The binder covered a helical surface of the lactose-specific transporter subunit IIA, a component of the bacterial phosphotransferase system (PTS). This surface mixed exposed hydrophobic side chains with small, polar and acidic residues, and the binder, a nanobody, met it with all three CDR loops.

Target sequence: MEKYEQIAFQIISNVGMAKSTFMEAISKSKEGNYTDADNLLKEGNQYLIDGHKVHKDLIQEEAKGESIPMNLLLVHAEDQLMSSEIIKEMAKELIYIHKHYKNN

Starting nanobody: QVQLVESGGGLVQAGGSLRLSCAASGFTYKIPQTWWYRQAPGKEREWVAAIDNLEGITWYADSVKGRFTISRDNAKNTVYLQMNSLKPEDTAVYYCNVQAGSSSGKLKEYWGQGTQVTVSA

Predicted starting complex, target first:
């Protein structure tokens, strides 16, 4: 019980950092700081990779026959992993737009 | 660099209230997920409360549910722990803890120096 709350907290911590980092990358591209924007995209993607890694460990535990309790906190963490992948792709597109249309 | 400073501790009678603050500096663009821990003399440090870095969802240890409330003021980069109906068993050094990001994309754990809470019978 407490173990799976801690796992969910770890996923959420990474997801929250990833989302904010992608939003900051967009902000930097609005300012014309494309080097910073690209670095923030890389940073954000690493948080997302780490969030998925924690989730994969949980799936592997279930595959070994461990009964994993499904609670709303874990479901929320999983939903946020998926939404963060979408935010990453949108950040890439928005940075591209600002980089190529900054004077328009 | 990230720094955490706890404040608001002190001596209070049982049944009283205190509000702890965890002021954070060195963050570039958001307040990270924050935990409160406490450590009584001769005991292991134990988790007390948490607030996430997404919607601000809060969690509490069973021993403090209904008495303690964690909250966050993003404008001040400060997390609070409101402690009501205090008991002598709540006597401890209270620490805030965050997981803050770095350019490598790895979360790093940071601790404050702690603030003493003493609840007299």
């Amino acid at each position: 019980m407490e173990k799976y709350e801690q796992i969910a907290f770890q996923i959420i911590s990474n997801v929250g950092m990833a989302k904010s980092t992608f939003m900051e990358a967009i902000s930097k591209s609005k300012e014309g700081n494309y080097t910073d924007a690209d670095n923030l995209l890389k940073e954000g993607n690493q948080y997302l990779i780490d969030g998925h890694k924690v989730h994969k460990d949980l799936i592997q535990e279930e595959a070994k026959g461990e009964s994993i309790p499904m609670n709303l906190l874990l479901v929320h963490a999983e939903d946020q992993l998926m939404s963060s992948e979408i935010i990453k792709e949108m950040a890439k597109e928005l940075i591209y737009i600002h980089k190529h249309y900054k004077n328009n | 660099q990230v720094q955490l400073v706890e404040s608001g501790g002190g001596l209070v009678q049982a049944g009283g209230s205190l509000r702890l603050s965890c002021a954070a500096s060195g963050f570039t663009y958001k307040i990270p997920q924050t935990w409160w821990y406490r450590q009584a003399p001769g005991k292991e440090r134990e988790w007390v409360a948490a607030i996430d870095n997404l919607e601000g969802i809060t969690w509490y240890a069973d021993s403090v549910k209904g008495r303690f409330t964690i909250s966050r003021d993003n404008a001040k980069n400060t997390v609070y722990l409101q402690m009501n109906s205090l008991k002598p068993e709540d006597t401890a050094v209270y620490y805030c803890n965050v997981q803050a990001g770095s350019s490598s994309g790895k979360l790093k754990e940071y601790w404050g120096q702690g603030t003493q809470v003493t609840v007299s019978a």

Residues are numbered sequentially along each chain, without an antibody numbering scheme. All structures and outcomes here were computed, and none was measured in an assay.

At the start, the binder's CDR2 lay over the target's F9, I12, G16, L73 and H76. CDR1 reached from target F9 toward E24, and CDR3 met target S13, M17, Y47 and D50. Each mutant was built on and compared with the template, meaning the best design up to that point. Substitutions always refer to the binder.

## Mutant 1: positions 29 and 55

The Y29->N and E55->L substitutions reduced predicted affinity for the target. In CDR1, Y29 had hydrogen-bonded to target T21 and E43 and rested against T21 and E24, whereas E55 in CDR2 had no consistent partner. The mutant could not be placed reliably. Asparagine may have been too short to replace the ring, although the second substitution could also have contributed.

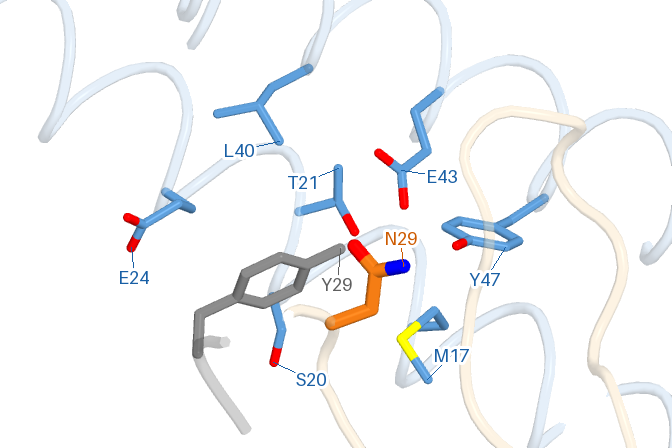
Y29->N near target T21, E24 and E43, with the old side chain gray, the new one orange and the target's residues blue. Here and below, any dashes link polar atoms that lie close in one sampled model; the text follows the consensus of the predictions, so the two can differ.

## Mutant 2: positions 54 and 105

The variant with L54->Y and G105->F was predicted to bind far worse. L54 in CDR2 had nestled against target I12, V15, G16 and Q80, while G105 in CDR3 had only grazed target E43, Q46, Y47 and D50. No dependable complex emerged, and either new ring may have needed more room than was available.

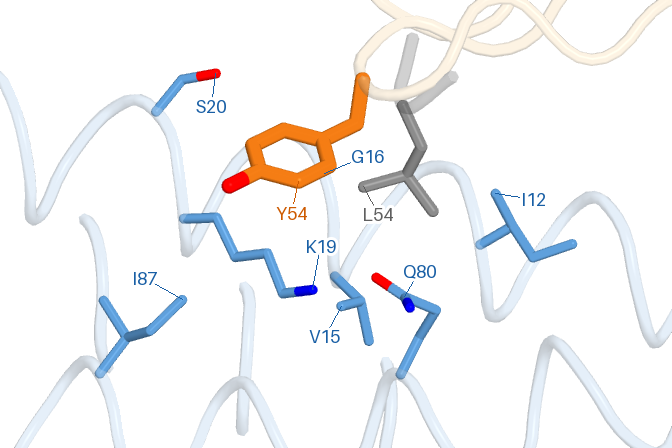
L54->Y beside target I12, V15, G16 and Q80.

## Mutant 3: positions 50 and 106

In our computational screen, A50->V with K106->R was predicted to strengthen binding. A50 in CDR2 had made no lasting contact, but valine reached the ring of target F9, and binder W59 gained contact with target E5. In CDR3, K106 had formed a salt bridge with target D50 while lying near the like charge of target K53. Arginine only brushed target Q46, Y47 and D50. Added hydrophobic packing and relief of repulsion were both plausible explanations, and this mutant became the template.

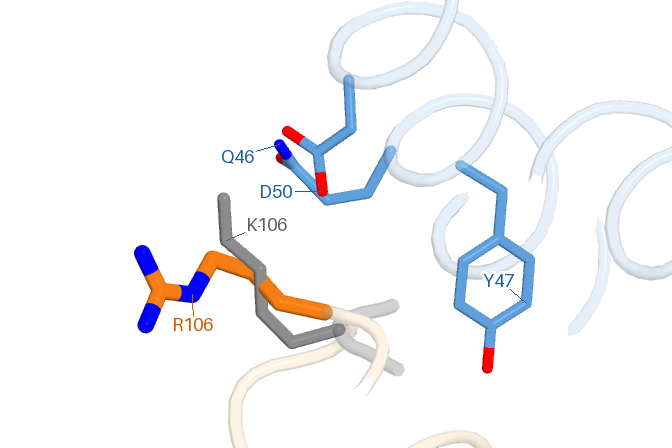
K106->R with target Q46, Y47 and D50.

## Mutant 4: positions 52 and 54

D52->A with L54->T appeared highly detrimental to predicted binding. Both CDR2 residues had leaned on target I12, and L54 had also touched V15, G16, K19 and Q80. The model found no convincing arrangement for the mutant. Shortening both side chains probably left this part of the helix poorly covered.

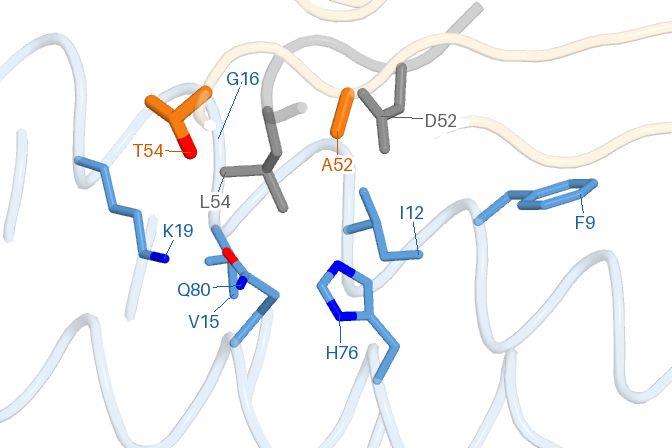
D52->A and L54->T facing target I12, V15 and G16.

## Mutant 5: positions 54 and 101

The L54->P and G101->L substitutions sharply reduced predicted affinity. L54 had covered the patch around target G16, and G101 in CDR3 had lightly touched target M17 and Y47. The mutant's placement was uncertain. Proline restricts the backbone and replacing glycine removes flexibility, so either loop may have lost its shape.

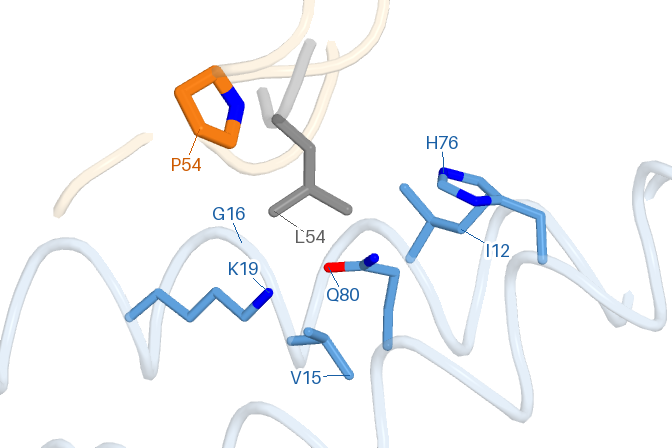
L54->P near target I12, V15, G16 and K19.

## Mutant 6: positions 57, 59 and 106

The variant carrying I57->F, W59->Y and R106->Y was expected to bind much worse. In CDR2, I57 had rested on target H76, while W59 had hydrogen-bonded to target E5 and lain against E5, F9 and L73. R106 had been at the edge of target D50. No reliable complex was obtained. Tyrosine offers less surface than tryptophan and places its donor differently, which may have mattered, but no substitution was isolated.

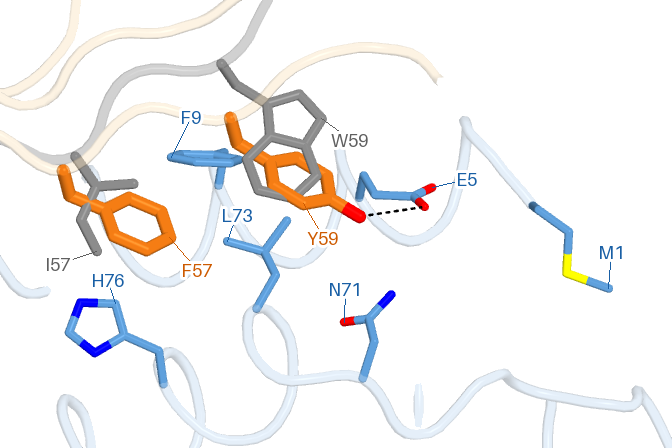
I57->F and W59->Y with target E5, F9, L73 and H76.

## Mutant 7: positions 54 and 99

L54->F with Q99->H was computed to weaken binding greatly. L54 had fitted against the helix at target G16, and Q99 in CDR3 had hydrogen-bonded to target S13. The model could not settle on a binding mode. A rigid ring may have suited the first site poorly, and histidine may not have reproduced the reach of glutamine's amide.

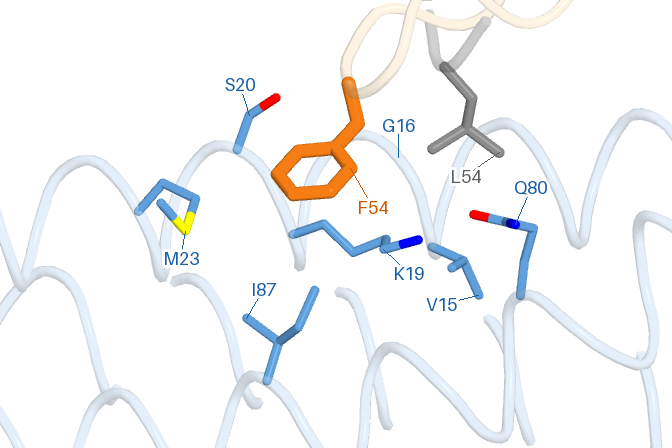
L54->F beside target V15, G16, K19 and Q80.

## Mutant 8: positions 33 and 105

Q33->F with G105->L appeared very damaging to modelled binding. Q33 in CDR1 had hydrogen-bonded to the backbone of target F9 and pressed against F9 and S13, while G105 had skimmed target E43, Q46 and Y47. The mutant had no trustworthy pose. Phenylalanine's side chain could not have supplied that hydrogen bond, and leucine may have crowded CDR3.

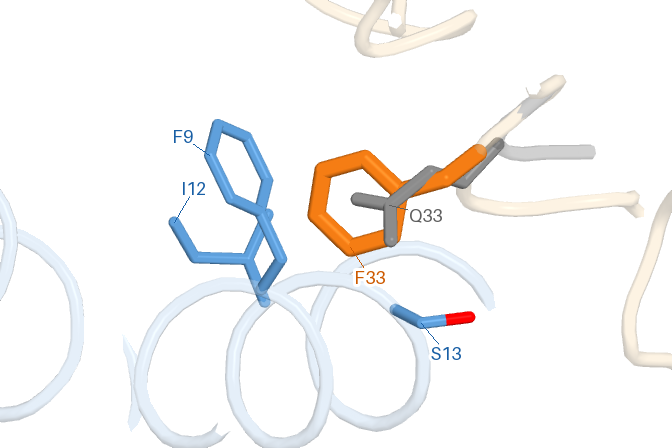
Q33->F near target F9, I12 and S13.

## Mutant 9: positions 29 and 103

The Y29->W and S103->R substitutions enhanced predicted affinity. Y29 had by now been lying against target E24 and L40, and tryptophan kept only the contact with E24. S103 in CDR3 had lacked a regular partner, whereas arginine just reached target N39 and E43. Attraction to the acidic E43 was conceivable, but these sparse contacts did not explain the gain. Both substitutions entered the template.

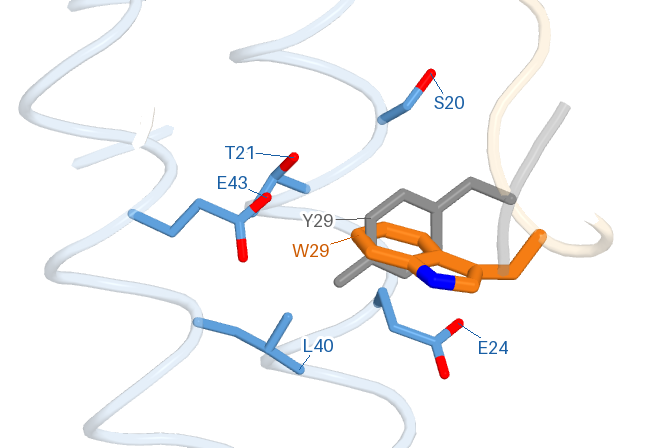
Y29->W with target T21, E24, L40 and E43.

## Mutant 10: positions 50, 53 and 54

The variant with V50->I, N53->V and L54->M was predicted to bind about equally well. Within CDR2, isoleucine kept the contact with target F9, but valine lost N53's hydrogen bond to the target S13 backbone and its contact with G16. Methionine touched target G16 and M17, giving up leucine's contacts with I12, V15 and Q80.

Elsewhere, binder K30 gained a hydrogen bond to target S20 and binder P32 met target M17, while binder W29, D52 and I57 lost contacts. Gains and losses seemed to balance, and flexible, nonpolar methionine was tolerated in this combination. The template was unchanged.

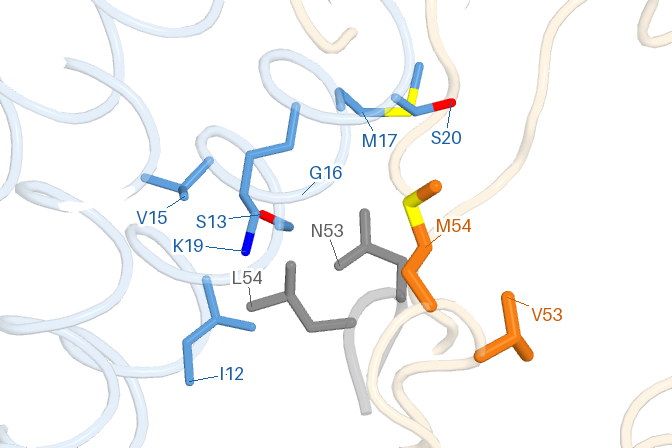
N53->V and L54->M with target I12, S13, G16 and M17.

## Mutant 11: positions 54, 57 and 106

In the screen, L54->D, I57->L and R106->K together were predicted to weaken binding severely. L54 had covered target I12, V15 and G16, and I57 had touched target H76. In this template, R106 had lain against target Q46 and formed a salt bridge with D50. No credible complex resulted. The two conservative substitutions could not be cleared, but placing aspartate's charge on a largely nonpolar patch was the likeliest cost.

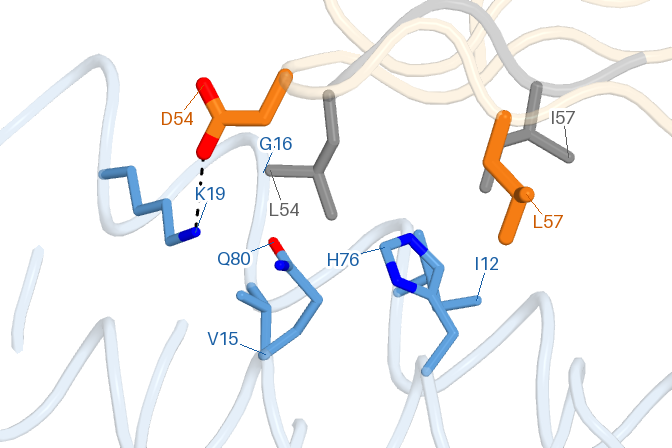
L54->D and I57->L near target I12, V15, G16 and H76.

## Mutant 12: positions 50 and 106

V50->A with R106->K appeared strongly detrimental to computed binding. V50 had touched target F9, and R106 had paired with target D50. Without them, the binder could not be positioned with confidence. This reversal of mutant 3 supported the value of the pair, though it still did not separate valine's contribution from arginine's.

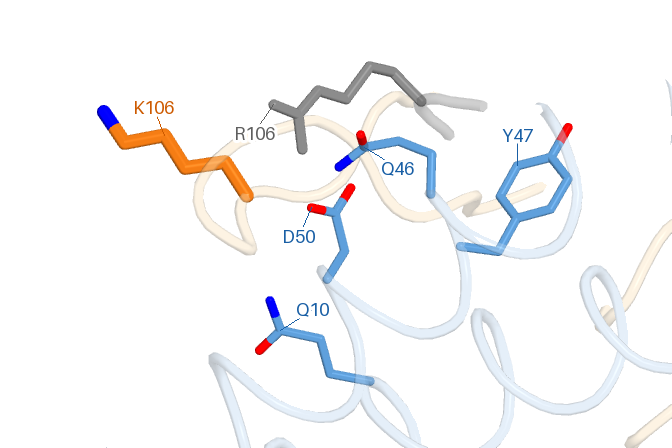
R106->K with target Q46, Y47 and D50.

## Mutant 13: positions 100 and 103

The A100->I and R103->Y substitutions in CDR3 lowered predicted affinity. A100 had only skirted target M17, whereas isoleucine packed against M17 and Y47. Tyrosine left arginine's place near target N39 and E43, hydrogen-bonding to Q6 and touching Q10.

The binder also shifted. Its Q99 and G101 gained backbone hydrogen bonds, but its Q33 lost packing on target F9 and its N53 lost the bond to target S13. The new contacts apparently did not repay those displaced.

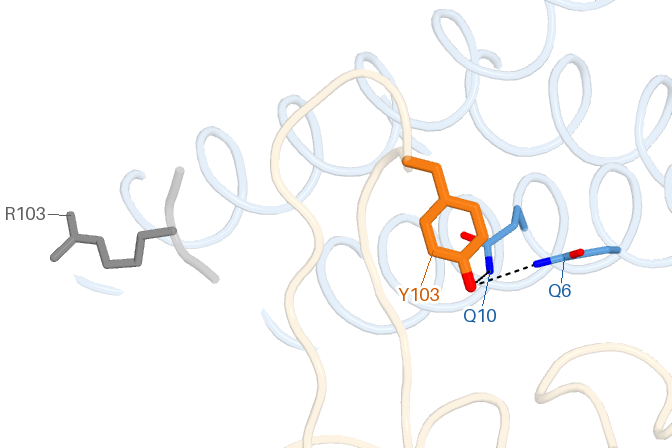
R103->Y with target Q6 and Q10.

## Mutant 14: positions 30, 33 and 102

The variant with K30->T, Q33->V and S102->L was predicted to bind worse. In CDR1, threonine lost K30's contact with target M17. Valine touched target F9, I12 and S13 but lacked Q33's bond to the F9 backbone. In CDR3, S102's backbone had hydrogen-bonded to target Y47, which leucine merely brushed. Binder W29 and P32 gained contacts while binder N53 and L54 lost some. Nonpolar packing seemed a poor exchange for the hydrogen bonds.

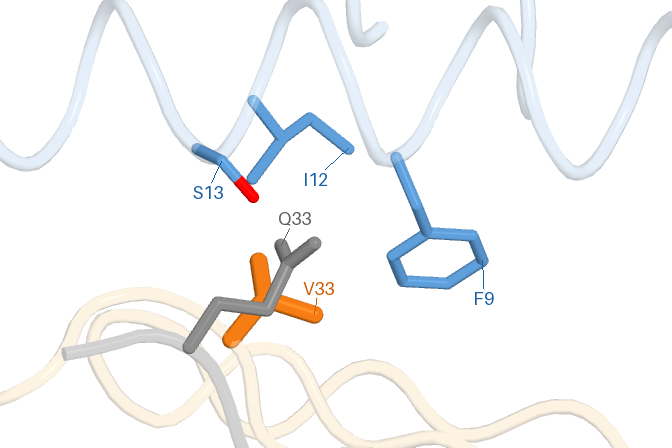
Q33->V facing target F9, I12 and S13.

## Mutant 15: positions 57 and 101

Our calculations predicted that I57->Y with G101->F would weaken binding substantially. I57 had rested against target H76, and G101 had sat near target M17 and Y47. No well-defined complex was found. As in mutants 5 and 6, a larger residue at 101 or a ring at 57 may have been hard to accommodate.

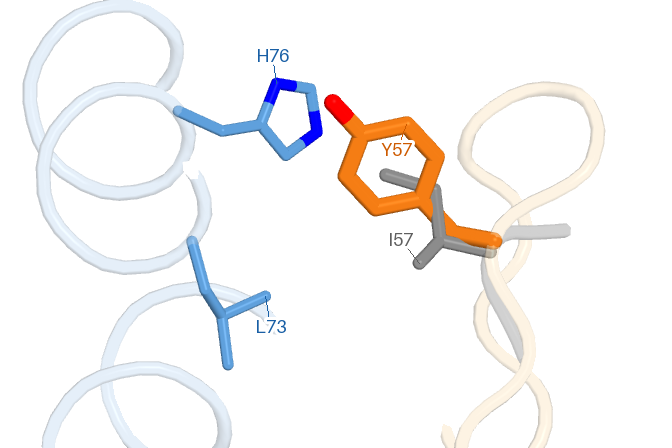
I57->Y beside target L73 and H76.

## Mutant 16: positions 104 and 106

S104->F with R106->L in CDR3 appeared detrimental to predicted binding. S104 had glanced off target Q46, and phenylalanine made similarly faint contact with target D50. Leucine lost arginine's packing and its salt bridge to D50. The loop's hydrogen bonds also rearranged, with the backbone of binder S102 switching from target Y47 to N14. Losing the charge pair was a plausible cause, though not an isolated one.

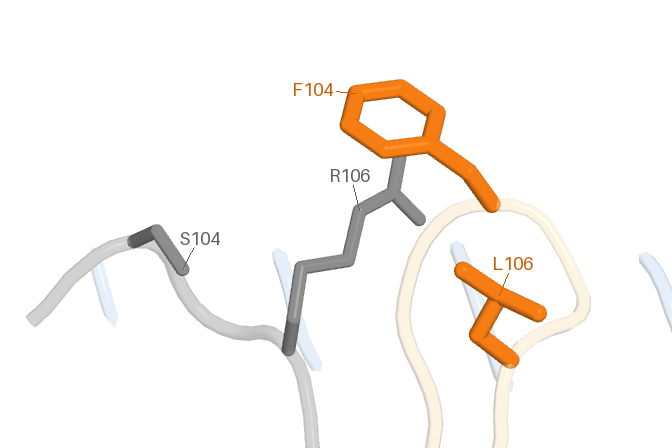
Close-up of S104->F and R106->L, with no target residue near enough to be drawn.

## Mutant 17: positions 54 and 102

The L54->Y and S102->H substitutions greatly reduced modelled affinity. Tyrosine touched target G16 and S20, abandoning leucine's contacts with I12, V15 and Q80. Histidine stayed near target E43 and Y47, but without S102's backbone hydrogen bond. Binder E55 gained a bond to target H76, while binder N53 lost its bond to target S13 and binder R106 its packing on target D50. Both loops seemed to sit less well.

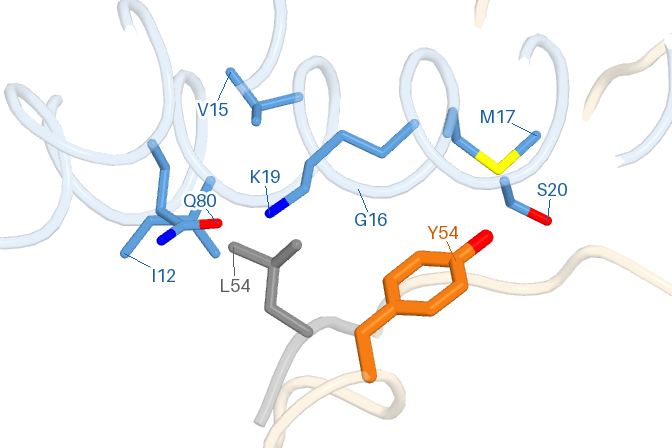
L54->Y with target I12, V15, G16 and S20.

## Mutant 18: positions 101 and 105

The variant with G101->L and G105->M was expected to bind far worse. Both CDR3 glycines had lightly touched target Y47, with G101 also near M17 and G105 near E43, Q46 and D50. The model gave no secure placement. Since only glycines were replaced, at least one probably provided necessary clearance or backbone freedom.

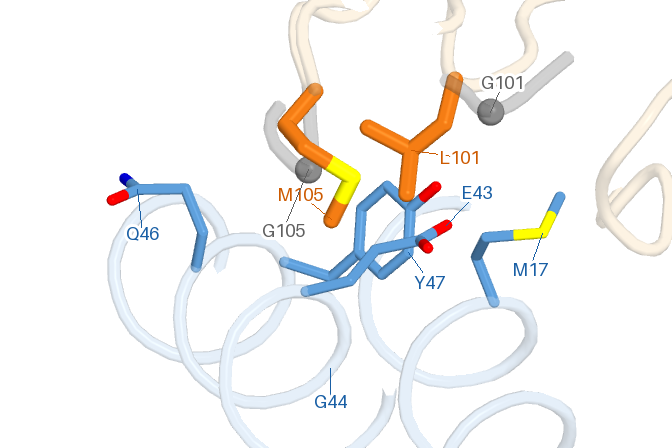
G101->L and G105->M near target M17, E43, Q46 and Y47.

## Mutant 19: positions 57, 58 and 103

In our computational screen, I57->L, T58->W and R103->S were together predicted to strengthen binding. In CDR2, position 57 moved from target H76 to F9, and W58 lightly touched F9 where threonine had made no regular contact. Serine at 103 remained marginally near target E43.

The binder shifted, its K30 hydrogen-bonding to target S20 and its P32 meeting target S13 and M17. Binder W29 left target E24, and binder W35 and W47 left target M1. Fuller coverage of F9 and the reseating of CDR1 may have explained the gain. This mutant became the template.

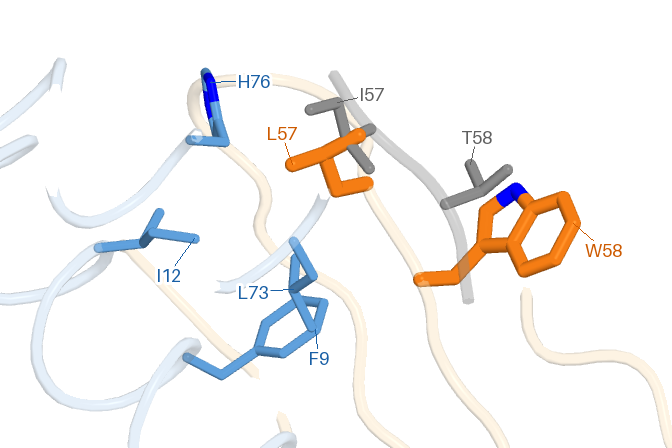
I57->L and T58->W with target F9, I12, L73 and H76.

## What the target wanted from a binder

Mutant 19 was the best design overall, with a confidently modelled interface and far better predicted binding than the start. It carried Y29->W, A50->V, I57->L, T58->W and K106->R, while position 103 had returned to serine.

Final nanobody: QVQLVESGGGLVQAGGSLRLSCAASGFTWKIPQTWWYRQAPGKEREWVAVIDNLEGLWWYADSVKGRFTISRDNAKNTVYLQMNSLKPEDTAVYYCNVQAGSSSGRLKEYWGQGTQVTVSA

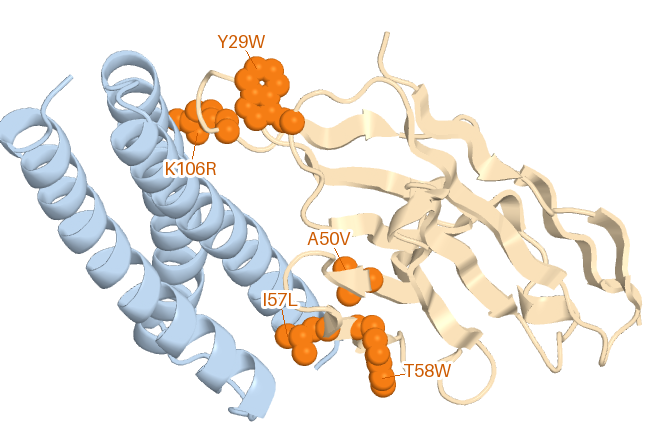
The whole final complex, with the target pale blue, the binder pale orange and side chains that differ from the start as orange spheres.

The predictions favored a largely hydrophobic enclosure around target F9, including binder W35, V50, L57 and W59. Around target G16 and M17, they favored a flexible aliphatic side chain at binder position 54, either leucine or, in one combination, methionine. Binder P32 and L107 added nonpolar cover over target S13, and W29 rested on target E43.

The favored polar contacts joined binder Q33 to the target F9 backbone, Q99 to target S13, K30 to target S20 and E55 to target H76. The backbone at binder S102 and G105 bonded to target Y47, and arginine at binder position 106 paired with target D50.

Because substitutions always came in groups, advice on any one position remained an inference. The predictions argued against aromatic residues, threonine, proline or aspartate at binder position 54, rings at 57, and nonpolar replacements for Q33 or R106. They also favored keeping glycine at 101 and 105, since every mutant that enlarged either was predicted to bind far worse.